# Designing a nanobody against the ribonuclease P protein

The target is the protein component of bacterial ribonuclease P.

Target sequence: MLPRSHRLNKKQDIEKVFRFGRSVYVGNLGLRLAPNKLPVSRFTVVVSLKVSKKAVERNRLKRRLREILRQEIMPAVKNGIDGLILTQKPLLELSFDELKQQTITLFKKARLI

Starting nanobody (both chains are numbered sequentially): QVQLVETGGGLVQAGGSLRLSCVASGGLSSLDSIGWFRQAPGKERDFVAGIDLKSGKIYYQDSVKGRFTISRDNAKNTVYLQMNSLKPEDTAVYYCKANNDDDYSYDPVKEVWGRGTLVTVSS

The two are predicted to dock like this:
């Protein structure tokens, strides 16, 4: 679970990043990102109903991505960025290690780590 | 498939005004948002102003708030950026961006950019 100061959680902040952030994509993962004016970066994981109608599947994917963020991304990530992690249905079929590697590749492509 | 065309750029003295237009060839009704971005030489492309076309909510970067106004004309399928009190720091290529992924679904095909229009503000 991300520390509270590193959570992008206000609806209006999320909407701004979603609508007007720049996008980076790797396979079935996306990252929308915009500068913030904070000393830290903040993230949220988005899993929509289009990915799965089953809440248990959506929540599992969210938990796996949040753990990958905590383990691999947050220790090295550039500060001052608000980001949305966007997902597609094929991610449900990935192993944890496969999901981890795609997430790392995504953040490297975004030049955030 | 929507296409975006920016017009209205040009050379203007500091303190002057310009109005940029972003015309959406496929119409505004199919889009969730239109935003204006700018890229100064040697800089990253930065957000300027945007409108959520469904809710009508409008967003401005702090540095342009009070000077720039975004608006829309549905009949002309156009979003405008009125730029007043222009400063040399506003010199950039201005791009409009359309997005159509309303429920946070990942769809890179729905993100569309125009070619840009140059705004030069002389001191």
């Amino acid at each position: 679970m991300l520390p509270r100061s590193h959570r992008l959680n206000k609806k209006q902040d999320i909407e701004k990043v979603f609508r007007f952030g720049r996008s980076v994509y790797v396979g079935n993962l996306g990252l929308r990102l915009a500068p913030n004016k904070l000393p830290v970066s903040r993230f949220t994981v988005v899993v929509s109903l289009k990915v799965s109608k089953k809440a248990v599947e959506r929540n599992r994917l969210k938990r796996r991505l949040r753990e990958i963020l905590r383990q691999e991304i947050m220790p090295a990530v550039k500060n001052g960025i608000d980001g949305l992690i966007l997902t597609q249905k094929p991610l449900l079929e990935l192993s944890f290690d496969e999901l981890k590697q795609q997430t790392i590749t995504l953040f490297k492509k975004a030049r955030l780590i | 498939q929507v296409q975006l065309v920016e017009t209205g750029g040009g050379l203007v003295q500091a303190g002057g005004s310009l109005r940029l237009s972003c015309v959406a060839s496929g119409g505004l009704s199919s889009l969730d948002s239109i935003g204006w971005f700018r890229q100064a030489p040697g800089k990253e492309r930065d957000f300027v102003a945007g409108i959520d076309l469904k809710s009508g909510k409008i967003y401005y970067q702090d540095s342009v708030k009070g000077r720039f106004t975004i608006s829309r004309d549905n009949a002309k399928n156009t979003v405008y950026l009125q730029m007043n009190s222009l400063k040399p720091e506003d010199t950039a290529v201005y791009y409009c961006k359309a997005n159509n992924d309303d429920d946070y679904s990942y769809d890179p095909v729905k993100e569309v950019w125009g070619r840009g229009t140059l705004v030069t503000v002389s001191s």

All structures and binding effects here are computer predictions, not measurements.

## Trial 1

Q: What happens with valine in place of the binder's Gly50 (CDR2), which grazes target Phe20, and leucine in place of Asp103 (CDR3), which salt-bridges target Lys50?

A: Computed binding goes down, and no reliable complex emerges. Crowding near Phe20 or the lost charge pair could be responsible.

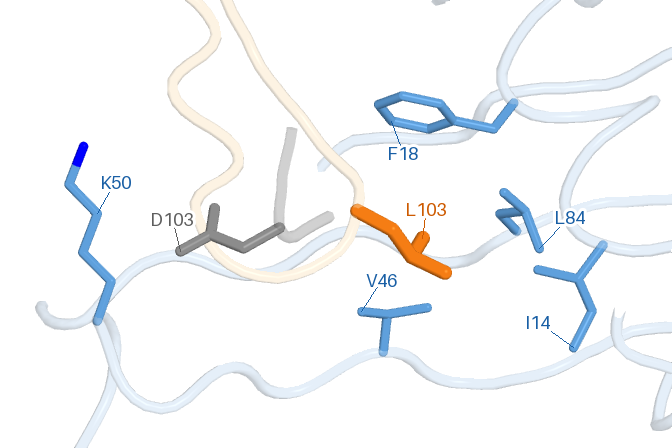
Leucine in place of Asp103 near target Phe18, Val46 and Lys50, with the old side chain gray, the new one orange and target residues blue. Only one of the repeated predictions is pictured each time, with dashes for its possible hydrogen bonds; the description keeps to bonds found in a majority of the models.

## Trial 2

Q: In CDR3, Asp101 touches target Phe18 and pairs with Arg32, while Tyr106 covers the target patch of Tyr25, Asn28–Gly30 and Leu86–Gln88. What about threonine and aspartate in their respective places?

A: Computed binding drops, leaving no trustworthy pose. A charge probably suits this partly nonpolar patch poorly, though losing the Arg32 pairing may also matter.

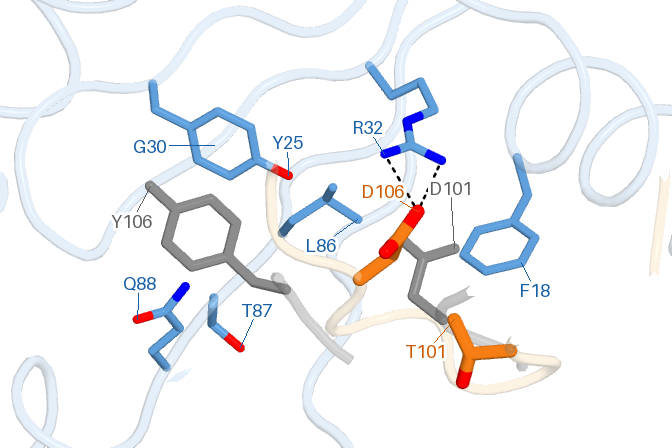
Aspartate at 106 and threonine at 101, with target Tyr25, Arg32 and Leu86.

## Trial 3

Q: Asp32 (CDR1) touches target Arg19, and Ser105 target Lys50. What follows from glutamate in place of Asp32, with glutamines in place of Ser105 and the patch-covering Tyr106?

A: Computed binding holds about level, so the parent sequence stays. Glu32 salt-bridges Arg19, Gln105 hydrogen-bonds to target Ser48 and the Thr87 backbone, and Gln106 keeps most of tyrosine's contacts. A neutral, nonaromatic residue can apparently cover this patch.

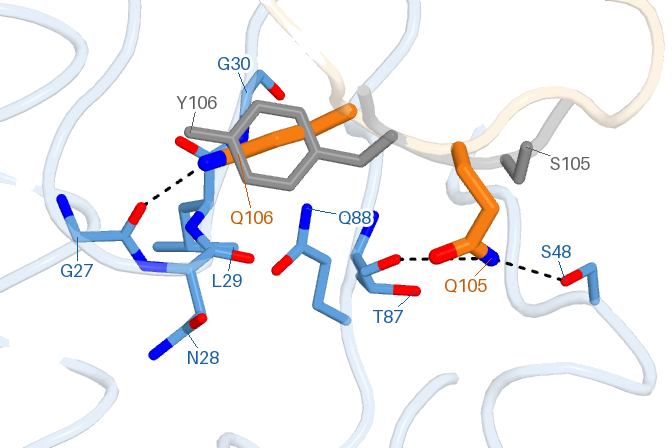
Glutamines at 105 and 106, with target Asn28, Ser48 and Gln88.

## Trial 4

Q: Ser33 (CDR1) meets target Arg19 and Phe20, Ser105 meets target Lys50, and Pro108 (CDR3) target Tyr25. How do threonine, glutamate and valine fare in their respective places?

A: Computed binding falls sharply, with no dependable pose. Position 33 may lack room for branching, or CDR3 may need proline's rigidity.

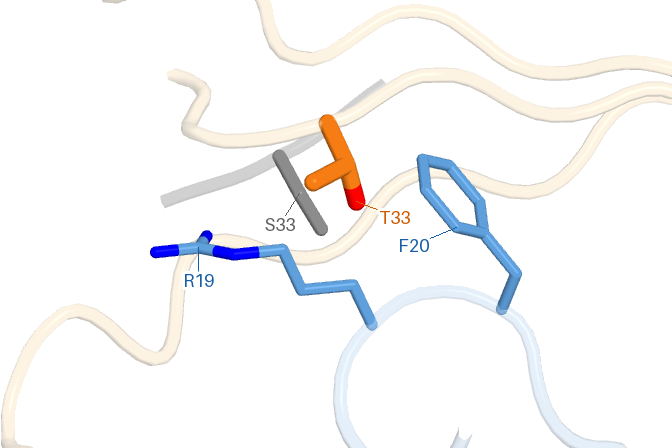
Threonine in place of Ser33, beside target Arg19 and Phe20.

## Trial 5

Q: What about asparagine in place of Asp52 (CDR2), which salt-bridges target Arg19, and phenylalanine in place of Asp107 (CDR3), which has no lasting target contact?

A: Computed binding goes up, making this the parent sequence. Asn52 hydrogen-bonds to target Glu15. Phe107 covers the patch Tyr106 occupied, suggesting a shifted loop, and binder Glu111 replaces Asp101 as the partner of target Arg32. Burying the ring plausibly helps, though neither mutation is tested alone.

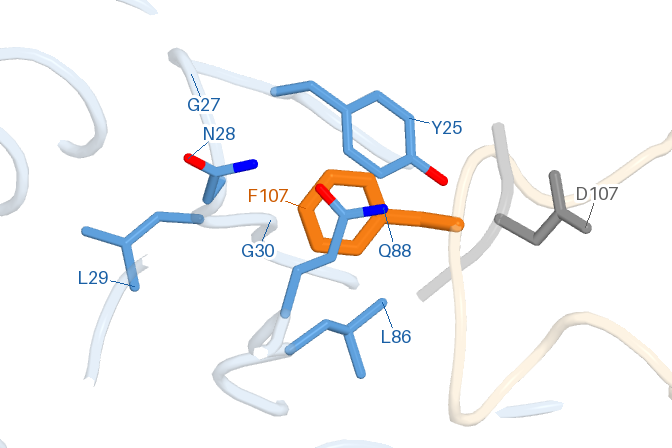
Phenylalanine in place of Asp107, among target Tyr25, Leu29, Leu86 and Gln88.

## Trial 6

Q: Ile34 (CDR1) brushes target Phe20, and Tyr104 (CDR3) lies against target Phe18 and Arg19. What if histidine and glycine, respectively, take their places?

A: Down goes computed binding. His34 still brushes Phe20, but Gly104 loses touch with the target. Lost ring contacts, a floppier loop or a disturbed nanobody core could explain it.

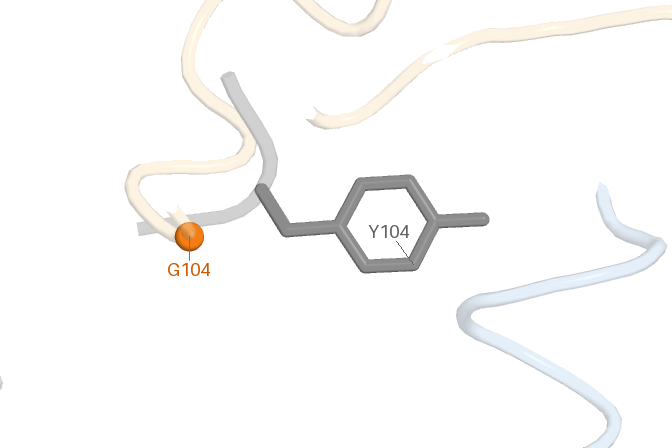
Glycine in place of Tyr104, with the old binder laid onto the new pose and no target residue close enough to draw.

## Trial 7

Q: Ser33 rests against target Arg19 and Phe20, while Ser105 now skims target Phe18, Ser48 and Lys50. What comes of alanine in place of Ser33 and aspartate in place of Ser105?

A: Computed binding rises, and both mutations join the parent sequence. Ala33 keeps serine's contacts, binder Asp32 gains contact with Arg19, and Asp105 only grazes Lys50. A small nonpolar side chain may suit Phe20, and an acid may benefit from the nearby lysine.

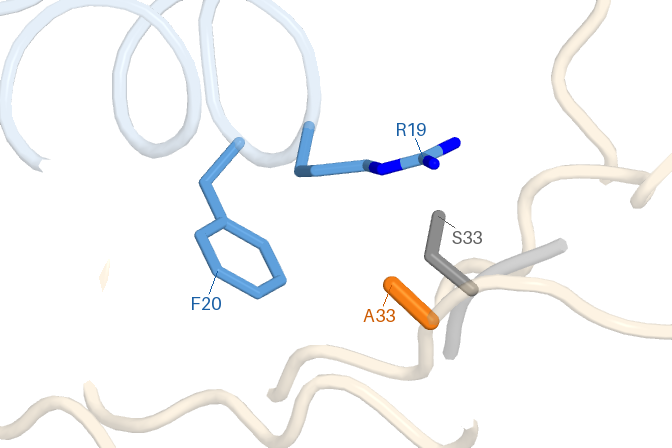
Alanine in place of Ser33, beside target Arg19 and Phe20.

## Trial 8

Q: Asp32 salt-bridges target Arg19, Gly35 (CDR1) grazes target Phe20, and Asn52 hydrogen-bonds to target Glu15. What about asparagine, leucine and aspartate in their respective places?

A: Computed binding goes down steeply, and no credible pose remains. Leucine may crowd Phe20, while Asp52 could repel Glu15.

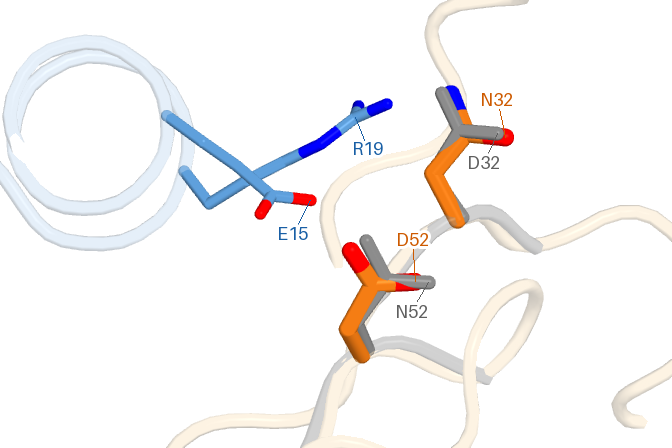
Aspartate at 52 and asparagine at 32, laid onto the earlier design's pose near target Glu15 and Arg19.

## Trial 9

Q: What happens with tyrosine in place of Asp32, the salt-bridge partner of target Arg19, and serine in place of Asp103, now without a stable target contact?

A: Computed binding is essentially unchanged, and the parent sequence stands. Tyr32 lies against Arg19, and Ser103 skims target Phe18 and Arg19. A ring against arginine may compensate for the salt bridge.

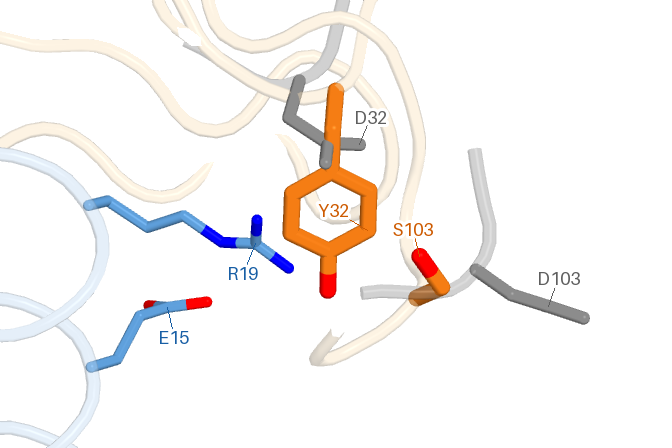
Tyrosine at 32 and serine at 103, with target Glu15 and Arg19.

## Trial 10

Q: Ile34 brushes target Phe20, Lys57 (CDR2) hydrogen-bonds to target Gln12, and Glu111 (CDR3) pairs with target Arg32. How do valine, isoleucine and aspartate fare in their respective places?

A: Computed binding climbs, and all three are carried forward. Val34 and Ile57 make only faint contact, while Asp111 keeps the salt bridge. Binder Lys97 gains a hydrogen bond to the target's Gly21 backbone, and Asn99 bonds to target Arg19. The shorter acid may let CDR3 settle closer.

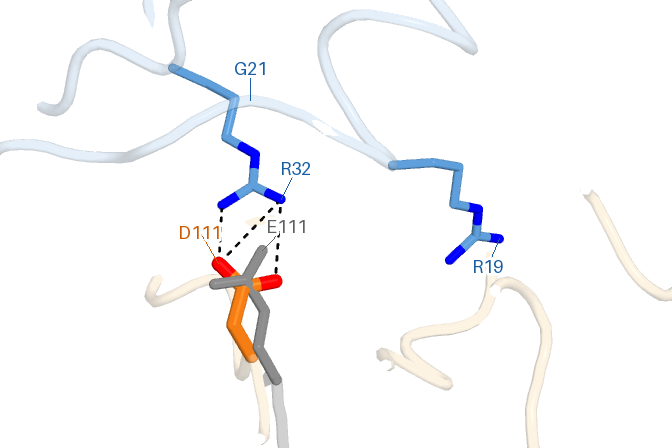
Aspartate in place of Glu111, with target Arg19, Gly21 and Arg32.

## Trial 11

Q: Asp32 pairs with target Arg19. In CDR3, Asn100 grazes that arginine, Asp101 touches target Phe18, and Asp102 makes no regular contact. What about tyrosine in place of Asp32 and serines in place of the other three?

A: Computed binding goes up, giving a new parent sequence. Tyr32 rests on Arg19, Ser101 keeps the Phe18 contact and bonds to Arg19 through its backbone, and binder Lys97 reaches target Phe20. Since Tyr32 brought no gain in trial 9, the serines may be responsible, perhaps by reducing charge beside Phe18.

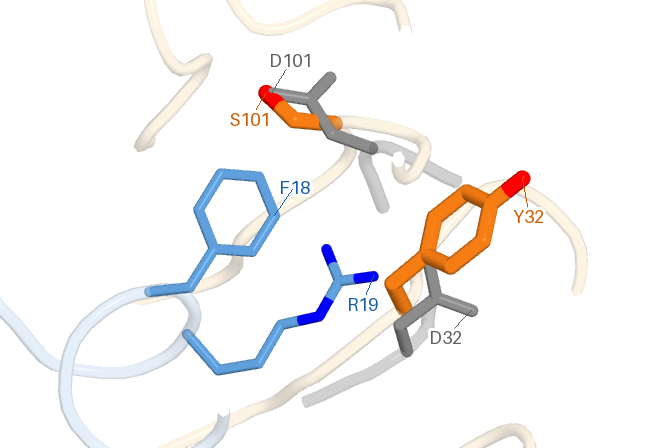
Serine at 101 and tyrosine at 32, with target Phe18 and Arg19.

## Trial 12

Q: Tyr32 and Ser101 contact target Arg19, Phe107 covers the target's Tyr25 patch, and Val109 (CDR3) meets target Phe18, Tyr25 and Arg32. What if aspartate, asparagine, aspartate and isoleucine take their respective places?

A: Computed binding plunges. Asp32 regains its salt bridge, but Asn101 disengages, Ile109 loses Phe18, and Asp107 merely grazes target Gln88. Uncovering the patch is probably the main cost.

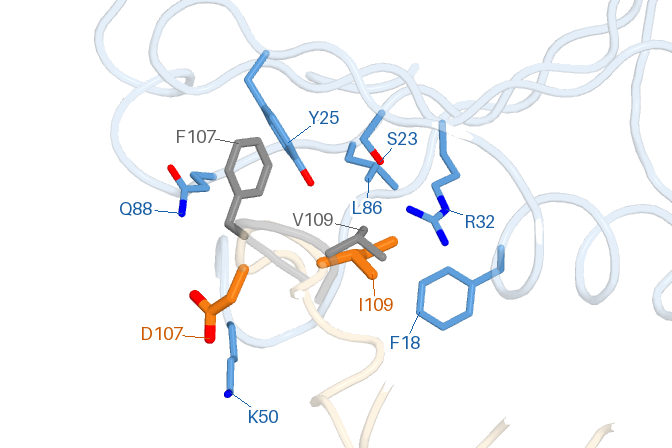
Aspartate at 107 and isoleucine at 109, with target Phe18, Tyr25, Arg32 and Gln88.

## Trial 13

Q: What about leucine in place of Tyr59 (CDR2), which lies against target Lys16 and Phe20, and arginine in place of Pro108, which touches target Tyr25?

A: Computed binding declines. Both residues keep the same partners, so the contacts offer no explanation. Tyrosine's flat ring or proline's rigidity may matter.

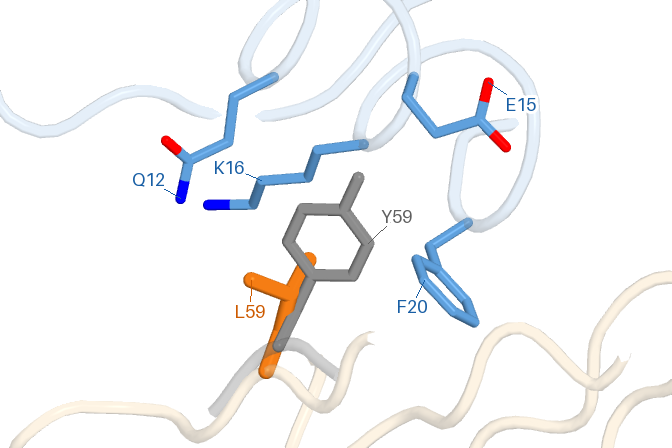
Leucine in place of Tyr59, with target Lys16 and Phe20.

## Trial 14

Q: Gly50 grazes target Phe20, Tyr104 now just reaches target Lys50, and Pro108 touches target Tyr25. How do proline, leucine and threonine fare in their respective places?

A: The result is a large fall in computed binding. Pro50 presses on Phe20 and Leu104 meets target Glu15 and Phe18, while Thr108 nearly loses Tyr25. Moving prolines may distort the backbone enough to outweigh the added contacts.

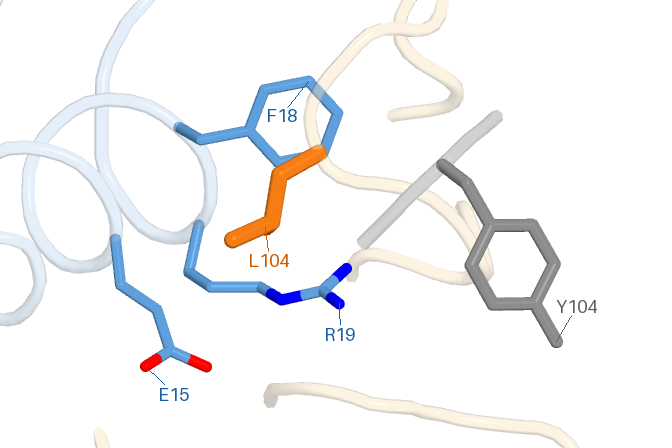
Leucine in place of Tyr104 near target Glu15, Phe18 and Arg19, with the old binder laid onto the new pose.

## Trial 15

Q: Gly35 grazes target Phe20, and Lys97 (CDR3) hydrogen-bonds to the target backbone at Phe20 and Gly21, near the like-charged Arg32. What happens with tyrosine in place of each?

A: Computed binding goes far down, without a reliable pose. Two large rings probably overfill the space around Phe20, and lysine's hydrogen-bonding amine is gone.

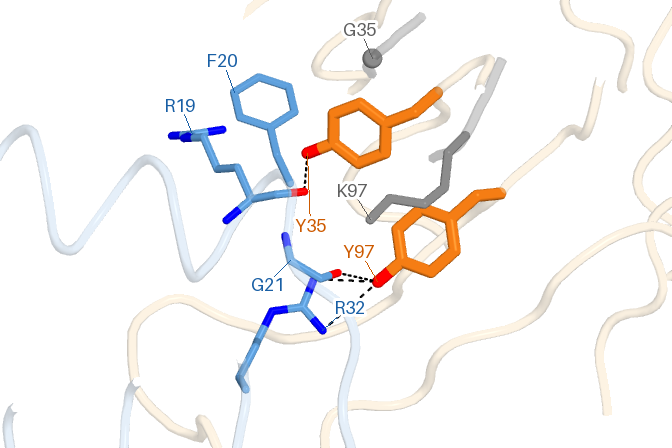
Tyrosines at 97 and 35, with target Phe20, Gly21 and Arg32.

## Trial 16

Q: Asn99 (CDR3) hydrogen-bonds to target Arg19, and Tyr106 now contacts target Phe18, Val46, Ser48 and Leu86. What about tyrosine in place of Asn99 and threonine in place of Tyr106?

A: Computed binding drops heavily. Tyr99 touches Phe18 and Arg19 without the hydrogen bond, and Thr106 loses the target. Threonine seems too short for this largely hydrophobic site.

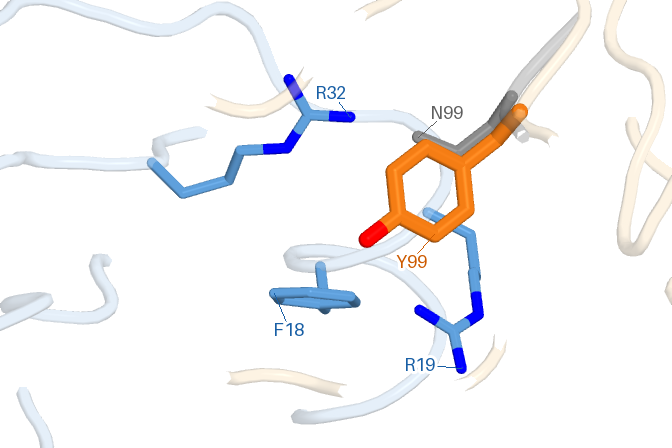
Tyrosine in place of Asn99, with target Phe18, Arg19 and Arg32.

## Trial 17

Q: Gly50 and Ile51 (CDR2) both graze target Phe20. What follows from methionine and phenylalanine in their respective places?

A: Computed binding sinks a long way. Met50 contacts target Arg19 and Phe20, Phe51 makes no lasting contact, and binder Ala33, Phe37 and Lys97 all lose Phe20. Methionine likely takes up the room that ring needs.

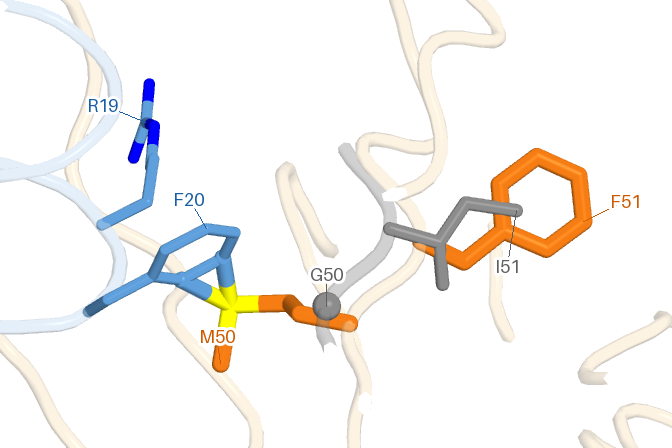
Methionine at 50 and phenylalanine at 51, with target Arg19 and Phe20.

## What this target wants

The best design comes from trial 11, with computed binding far above the start and a confidently predicted interface.

Final nanobody: QVQLVETGGGLVQAGGSLRLSCVASGGLSSLYAVGWFRQAPGKERDFVAGINLKSGIIYYQDSVKGRFTISRDNAKNTVYLQMNSLKPEDTAVYYCKANSSSDYDYFPVKDVWGRGTLVTVSS

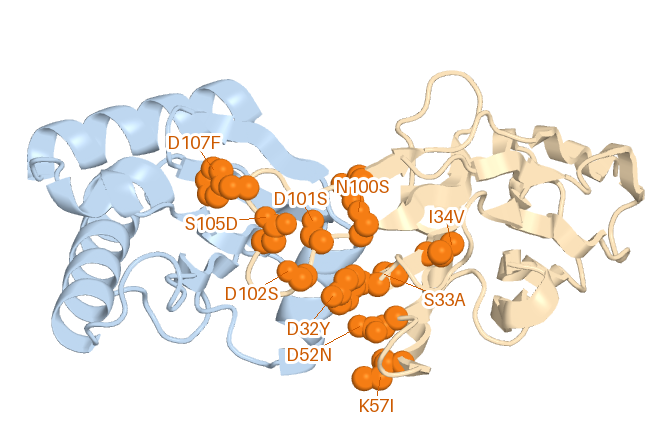
The final complex, with the target pale blue, the binder pale orange and side chains that differ from the start as orange spheres.

The predictions favor a roomy pocket for target Phe20, lined by binder Ala33, Phe37, Phe47, Tyr59 and Lys97, with glycines at 35 and 50. They also favor two CDR3 rings: Tyr106 against target Phe18, Val46 and Leu86, and Phe107 across the Tyr25 patch, followed by Pro108 and Val109.

Around these, target Arg19 is met by binder Tyr32, Asn99 and Ser101, and target Glu15 by neutral Asn52. Binder aspartates 62, 103, 105 and 111 pair with target Lys37, Arg19, Lys50 and Arg32, respectively.

The predictions argue against bulk at 35 or 50, replacing Pro108, removing Lys97, or putting short or acidic side chains at 106 and 107. Because mutations always came in groups, each single-position preference remains an inference.